Tuning a nanobody against a YbaB/EbfC family protein

The starting design was a 116-residue nanobody, modelled against the helices and C-terminal tail of a YbaB/EbfC family DNA-binding protein from Actinomadura logoneensis.

Target: MGMGDLDEAANRMSIIEDQVTEYTNRLDSAFALVSSSFFVGEIGDGLGTVVINGAGDLVEVNFAPERVCETRAQELSEKLMAALASARAEKFERLRGDLKRAAREIIF

Starting nanobody: QVQLVESGGGLVQPGGRLRLSCAASGFTSSILLMQWYRQSPGTERELVAAIFPDGGITDYGDSVKGRFTISRDNAKTTVYLEMNSLKPEDTATYYCSALTRRSLYWGRGTQVTVSS

Modelled complex:
Amino acid sequence: MGMGDLDEAANRMSIIEDQVTEYTNRLDSAFALVSSSFFVGEIGDGLGTVVINGAGDLVEVNFAPERVCETRAQELSEKLMAALASARAEKFERLRGDLKRAAREIIF
Amino acid sequence: QVQLVESGGGLVQPGGRLRLSCAASGFTSSILLMQWYRQSPGTERELVAAIFPDGGITDYGDSVKGRFTISRDNAKTTVYLEMNSLKPEDTATYYCSALTRRSLYWGRGTQVTVSS
């Protein structure tokens, strides 16, 4: 094996490392974007909204007071849980889209 | 040492099904993404499916969407590709890959042949 072969091998390793760094940066950016975002779920029948953060934690609940006063507790609970599920689904779909876009550019 | 070992390939008739497995071992860095690729002689590698370990997010190539399902076990050491409604066009060597912050790793591949 000549010195030219060793230089070519070293150059190929450097190119692979640069590509891996670029790909991991794209994935990090997708995660960071979602992590810094908020997602809103509508509580049905105009009862209000819920807000989750990028970690999926519930951080805000906004009720329409007049509507809530006339809503049974079990019905409100069910609609609140559905709103939370909707917000989490929206977060998941946004992350999915961002990750799919980033991953499609990793093909060697 | 890092290893990715594919298994489950074989000969199957059109319309058949197979399950491929990819066992990962020896990784010291977190796996950010695991993928299945396939390649027929004289062609470029084609993405088949991808799975992100955190949350089970998946993606599929257009030609296999609805027929193939990628999944992983709870121990997170094995990734599967469930292949249904197989067509002659699915004939290829199937490769597993894993991306870490240090490198992109490839398995040796497993052959899938769909023929009458």

All structures, and all judgments of whether binding rose, fell or held, were computed rather than measured. Numbering is sequential along each chain, with no antibody scheme applied.

In the binder's CDR2, Phe52 and Ile57 covered a largely hydrophobic target patch including Leu27, Phe92, Leu95 and Leu99, while Asp59 paired with the target's Lys100 and Arg104. In CDR3, Arg101 formed a salt bridge with target Asp28, and Leu104 rested on target Phe108. Each round applied substitutions to the best binder so far, called the baseline.

In round 1, predicted affinity following p.Asp59Tyr turned out lower. Aspartate had formed salt bridges with target Lys100 and Arg104, which a neutral ring cannot do. The variant could not be placed reliably, so blaming the lost charge is an inference.

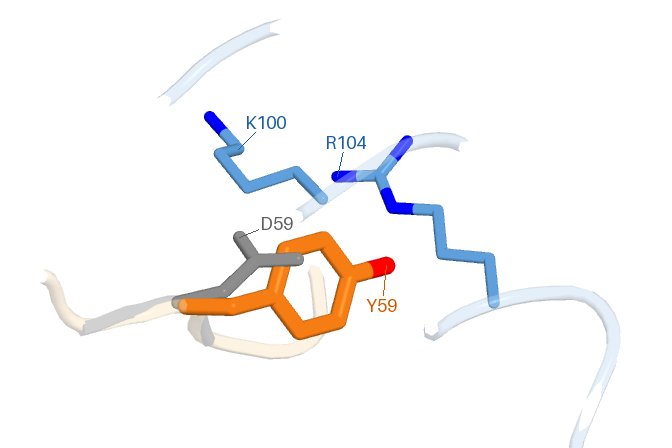
The p.Asp59Tyr variant is laid onto the earlier pose, with the old side chain gray, the new one orange, and target Lys100 and Arg104 blue. Only one of the repeated predictions is pictured each time, with dashes for its possible hydrogen bonds; only those that persist from model to model count as bonds in the text.

The computed outcome of p.Thr58Ala in round 2 was a loss of binding. This CDR2 threonine had only grazed target Arg96 and Lys100, and the variant had no dependable pose, so the contacts left the loss unexplained.

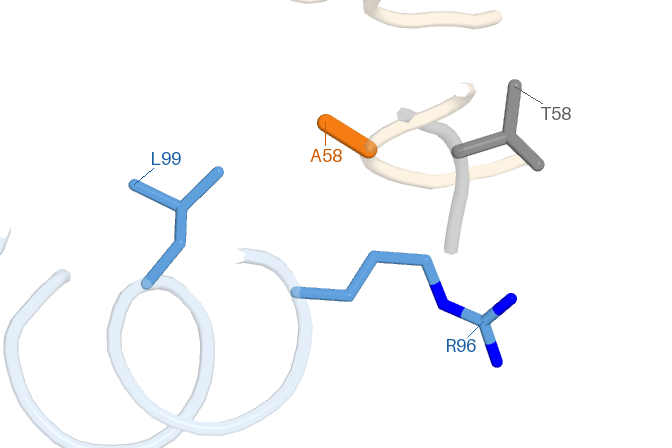
The p.Thr58Ala site is shown with target Arg96 and Leu99.

With p.Gly55Tyr/p.Leu104Ile in round 3, binding was predicted to be far better. In CDR2, a glycine that had skimmed target Phe92 became a ring lying against target Phe31 and Leu95. In CDR3, isoleucine kept the contact with target Phe108 and added Val20 and Tyr23. Both plausibly buried more hydrophobic surface, though neither was tested alone. The pair entered the baseline.

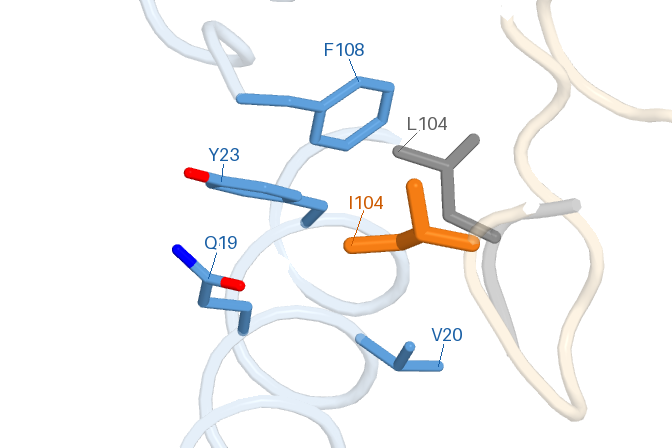
The p.Leu104Ile substitution is shown with target Gln19, Val20, Tyr23 and Phe108.

In round 4, the p.Arg101Lys variant's modelled hold was looser than the new baseline's. Lysine kept the positive charge but lost the salt bridge, merely brushing target Asp28. Arginine's longer reach and broad guanidinium group probably suited that carboxylate better.

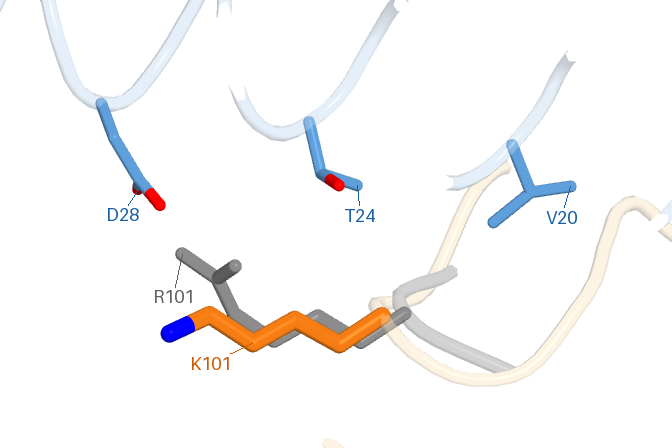
The p.Arg101Lys site appears with target Val20, Thr24 and Asp28.

In round 5, the predicted interaction between the target and the p.Ile57Ala/p.Asp59Gln variant suffered badly. Ile57 had nestled among target Phe92, Leu95, Arg96 and Leu99, and Asp59 had paired with target Arg104. No credible pose emerged, and since hydrophobic bulk and charge went together, their effects could not be separated.

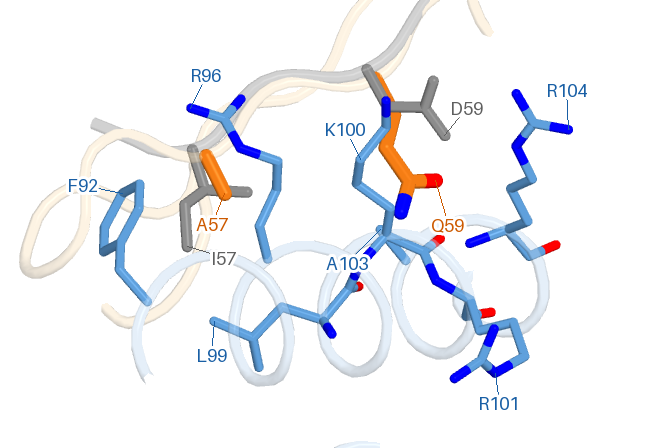
The p.Ile57Ala/p.Asp59Gln variant is laid onto the earlier pose near target Phe92, Arg96, Leu99, Lys100 and Arg104.

Round 6's p.Tyr55His/p.Leu99Ile appeared detrimental to predicted binding. The smaller histidine kept target Phe31 but lost Leu95, while isoleucine in CDR3 kept target Tyr23 and Phe108 but lost Val20. Thinner packing at either site could have been responsible.

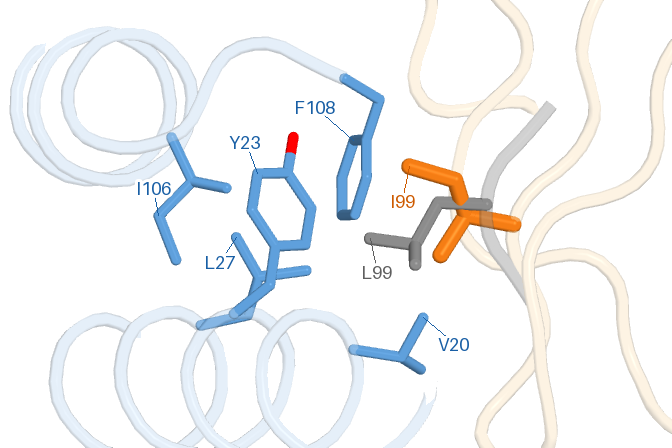
The p.Leu99Ile substitution is shown among target Val20, Tyr23, Leu27, Ile106 and Phe108.

In round 7, computed affinity following p.Ser97Asn/p.Leu99Ile turned out lower. Serine had sat against target Phe108, which asparagine hardly reached, and isoleucine again lost target Val20. The repeat suggested that leucine's shape fitted better, although p.Leu99Ile was never isolated.

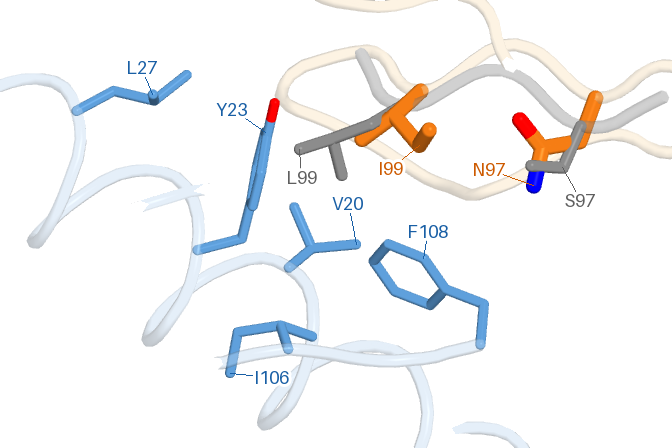
The p.Ser97Asn/p.Leu99Ile pair appears with target Val20, Tyr23, Ile106 and Phe108.

The outcome of p.Leu32Phe/p.Tyr55Asp in round 8 was a large predicted loss of binding. CDR1's Leu32 had leaned on target Leu27, and Tyr55 on target Phe31 and Leu95. With no reliable pose, crowding by phenylalanine and a charge beside nonpolar residues both remained possible causes.

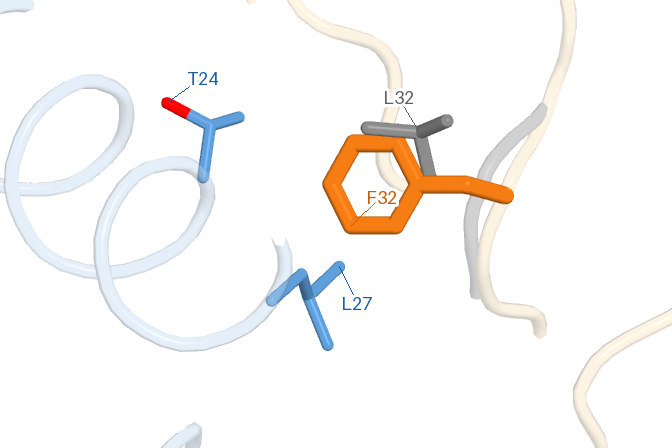
The p.Leu32Phe substitution is laid onto the earlier pose beside target Thr24 and Leu27.

With p.Phe52Asp/p.Ser103Thr in round 9, binding was expected to be far poorer. Phe52 had covered target Leu27, Leu99 and Ala103, whereas Ser103 only skimmed target Ile16 and Val20. The variant's placement was uncertain, but trading a well-packed ring for a carboxylate seemed the likelier cause.

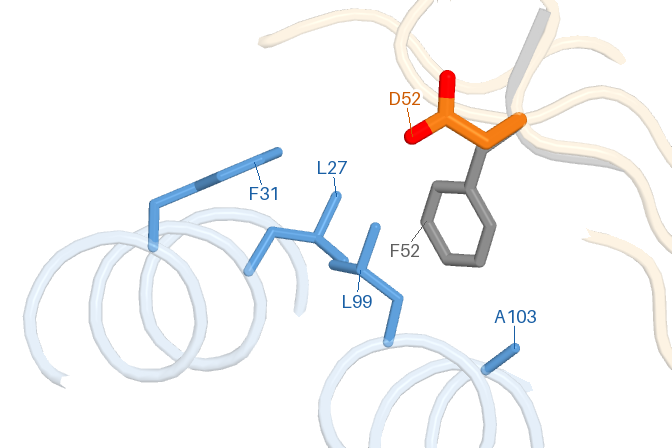
The p.Phe52Asp substitution is laid onto the earlier pose among target Leu27, Phe31, Leu99 and Ala103.

In round 10, the p.Leu32Val/p.Leu99Lys variant's modelled hold was much looser than the baseline's. The shorter valine scarcely reached target Leu27, and lysine lay against target Tyr23 and Ile106, giving up Val20 and Phe108. Binder Tyr37, Ser97 and Trp106 also lost their packing against Phe108, suggesting a wider disturbance around the target's tail.

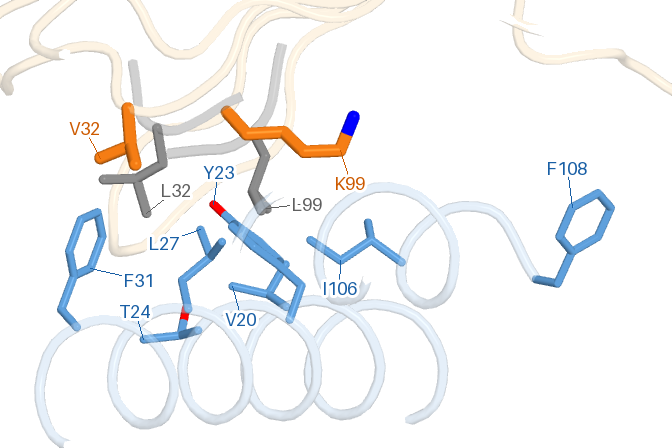
The p.Leu32Val/p.Leu99Lys pair is shown with target Val20, Tyr23, Leu27, Ile106 and Phe108.

In round 11, the target's computed interaction with the p.Arg101Ile/p.Ile104Val variant suffered heavily. Isoleucine could not replace arginine's salt bridge to target Asp28, and valine offered less surface for target Val20, Tyr23 and Phe108. No trustworthy pose showed what happened at either site.

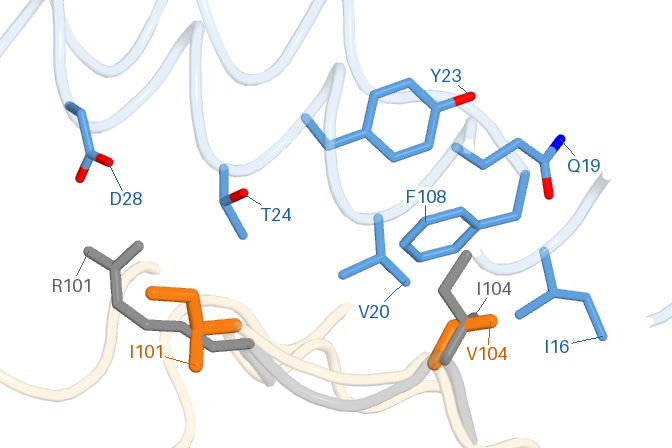
The p.Arg101Ile/p.Ile104Val variant is laid onto the earlier pose near target Val20, Tyr23, Asp28 and Phe108.

Round 12's p.Leu99Asp appeared severely detrimental to predicted binding. The binder's leucine had sat among target Val20, Tyr23 and Phe108. The variant found no convincing pose, probably because burying a carboxylate in such nonpolar surroundings is costly.

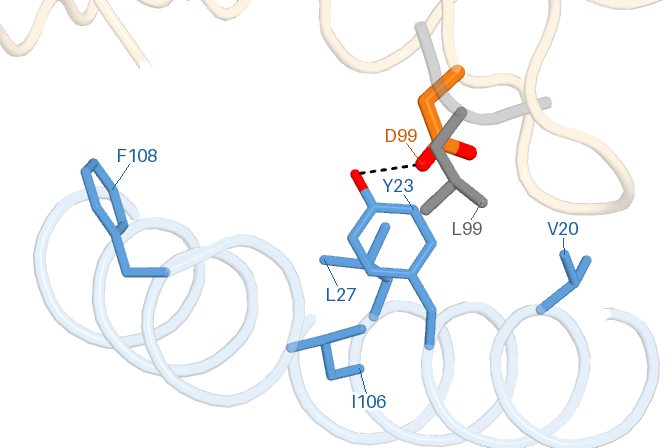
The p.Leu99Asp site is shown among target Val20, Tyr23, Leu27, Ile106 and Phe108.

In round 13, predicted affinity following p.Tyr55Gln turned out essentially unchanged. Glutamine kept target Phe31 and exchanged target Leu95 for Leu99, implying that this site did not require an aromatic ring. The baseline retained tyrosine.

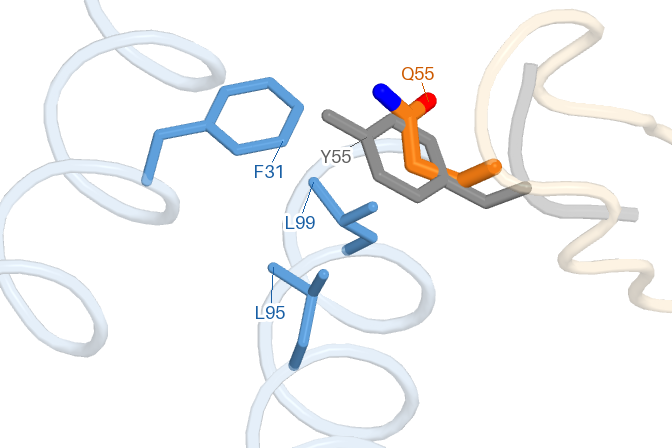
The p.Tyr55Gln site appears with target Phe31, Leu95 and Leu99.

The computed outcome of p.Thr100Ile in round 14 was a large loss of binding. Threonine had only brushed target Val20 and Thr24, and isoleucine made no consistent contact. However, neighboring binder Arg101 lost its salt bridge to target Asp28, so threonine may have helped shape CDR3.

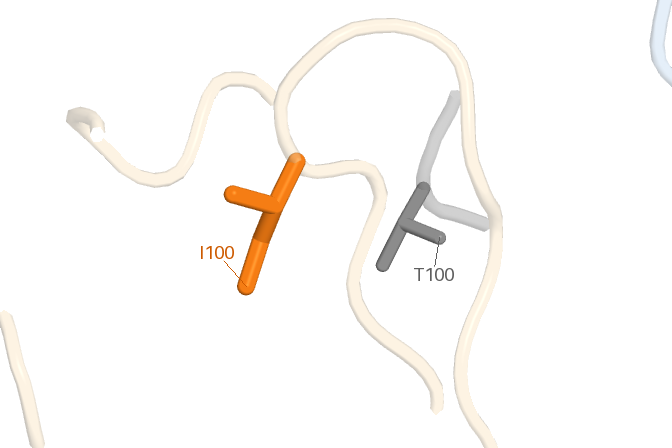
The p.Thr100Ile site is shown, with no target residue close enough to draw.

With p.Ala50Ser in round 15, binding was expected to be comparable. Both small CDR2 side chains made only glancing contact with target Ala103, and the hydroxyl apparently added little. Alanine stayed.

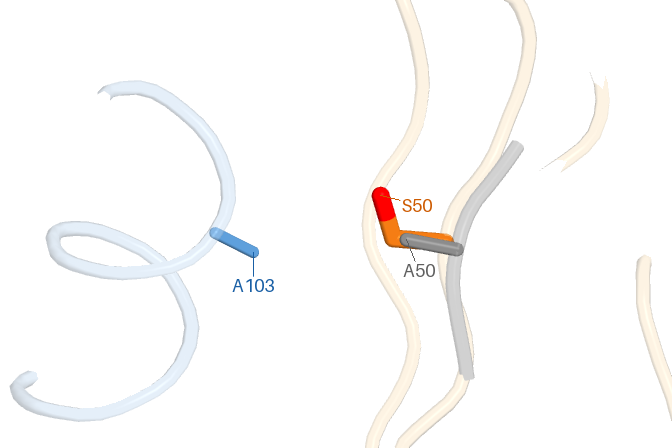
The p.Ala50Ser site appears beside target Ala103.

In round 16, the p.Asp59Glu variant's modelled hold was neither firmer nor looser than the baseline's. Glutamate preserved the contact with target Lys100 and the salt bridge to Arg104, and also packed against the latter. Charge seemed to matter more than length here, and aspartate remained.

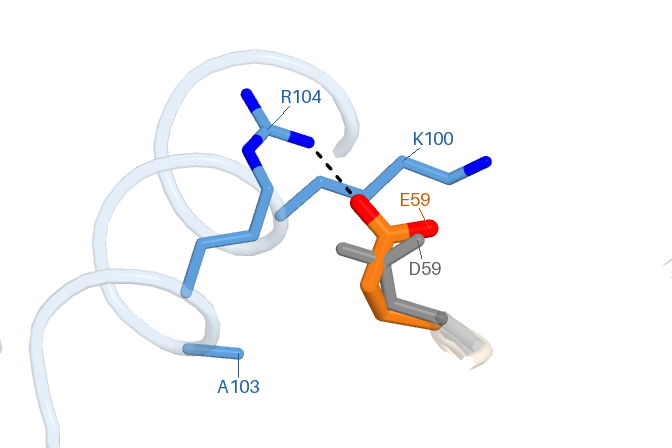
The p.Asp59Glu site is shown with target Lys100, Ala103 and Arg104.

In round 17, the predicted interaction between the target and the p.Ile104Gln variant benefited. Glutamine kept target Phe108 but gave up packing against Val20 and Tyr23, so its own contacts did not explain the gain. The binder may have settled differently, since in CDR2 Tyr55 reached target Leu99, Thr58 gained a backbone hydrogen bond to target Lys100, and Asp59 packed against target Arg104. This variant became the baseline.

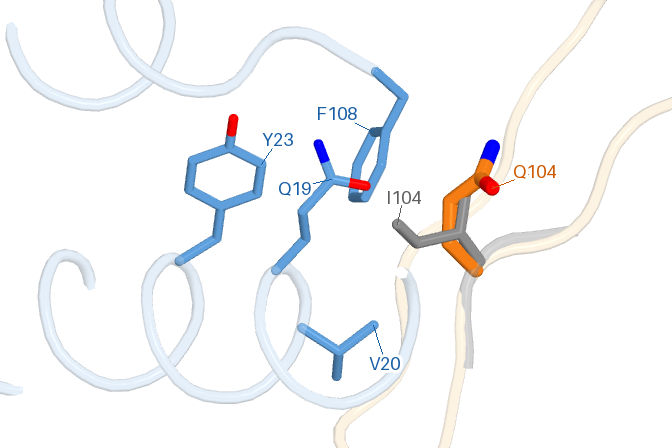
The p.Ile104Gln site appears with target Gln19, Val20, Tyr23 and Phe108.

Round 18's p.Arg101Gln appeared strongly detrimental to predicted binding. The salt bridge to target Asp28 became a hydrogen bond, and the newly gained contacts of binder Tyr55 and Thr58 disappeared. A neutral amide seemed a poor replacement for arginine's charged tip.

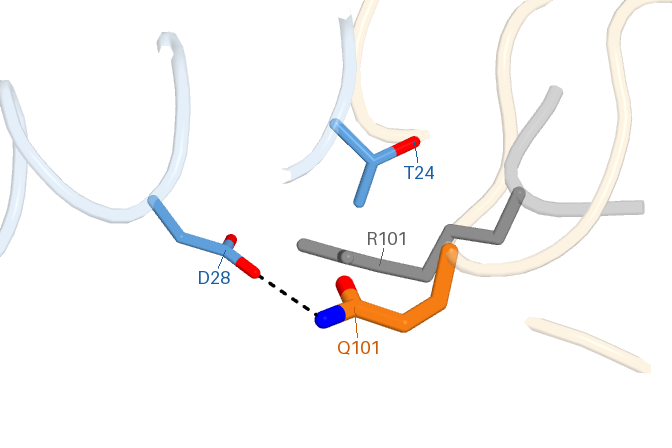
The p.Arg101Gln site is shown with target Thr24 and Asp28.

The best design overall came from round 17 and differed from the start by p.Gly55Tyr/p.Leu104Gln. It was predicted to bind far better than the starting nanobody, with moderate confidence in its modelled interface.

Final nanobody: QVQLVESGGGLVQPGGRLRLSCAASGFTSSILLMQWYRQSPGTERELVAAIFPDYGITDYGDSVKGRFTISRDNAKTTVYLEMNSLKPEDTATYYCSALTRRSQYWGRGTQVTVSS

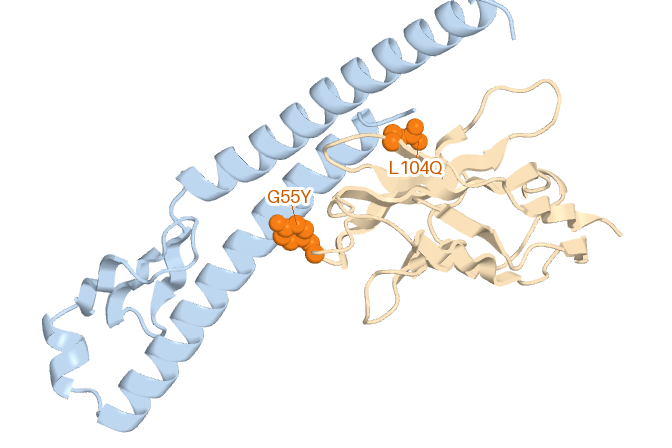
The final complex is shown with the target pale blue, the binder pale orange and the p.Gly55Tyr/p.Leu104Gln side chains as orange spheres.

The predictions favored a hydrophobic core, with binder Phe52 and Ile57 on the patch around target Leu27, Leu95 and Leu99, and binder Leu99 against target Val20 and Phe108. At binder position 55, tyrosine and glutamine, each reaching target Phe31 and a nearby leucine, served about equally. At 104, glutamine outperformed isoleucine. In the final model, binder Gln35, Tyr37 and Arg45 also hydrogen-bonded to the backbone of the target's tail, though none was varied.

Around that core, the predictions favored matched charges: aspartate or glutamate at binder position 59 facing target Lys100 and Arg104, and arginine at 101 facing target Asp28, where even lysine fell short. They argued against neutralizing those pairs, putting charges on the hydrophobic patches, or assuming that binder Thr58 and Thr100 were free to change because their contacts looked slight.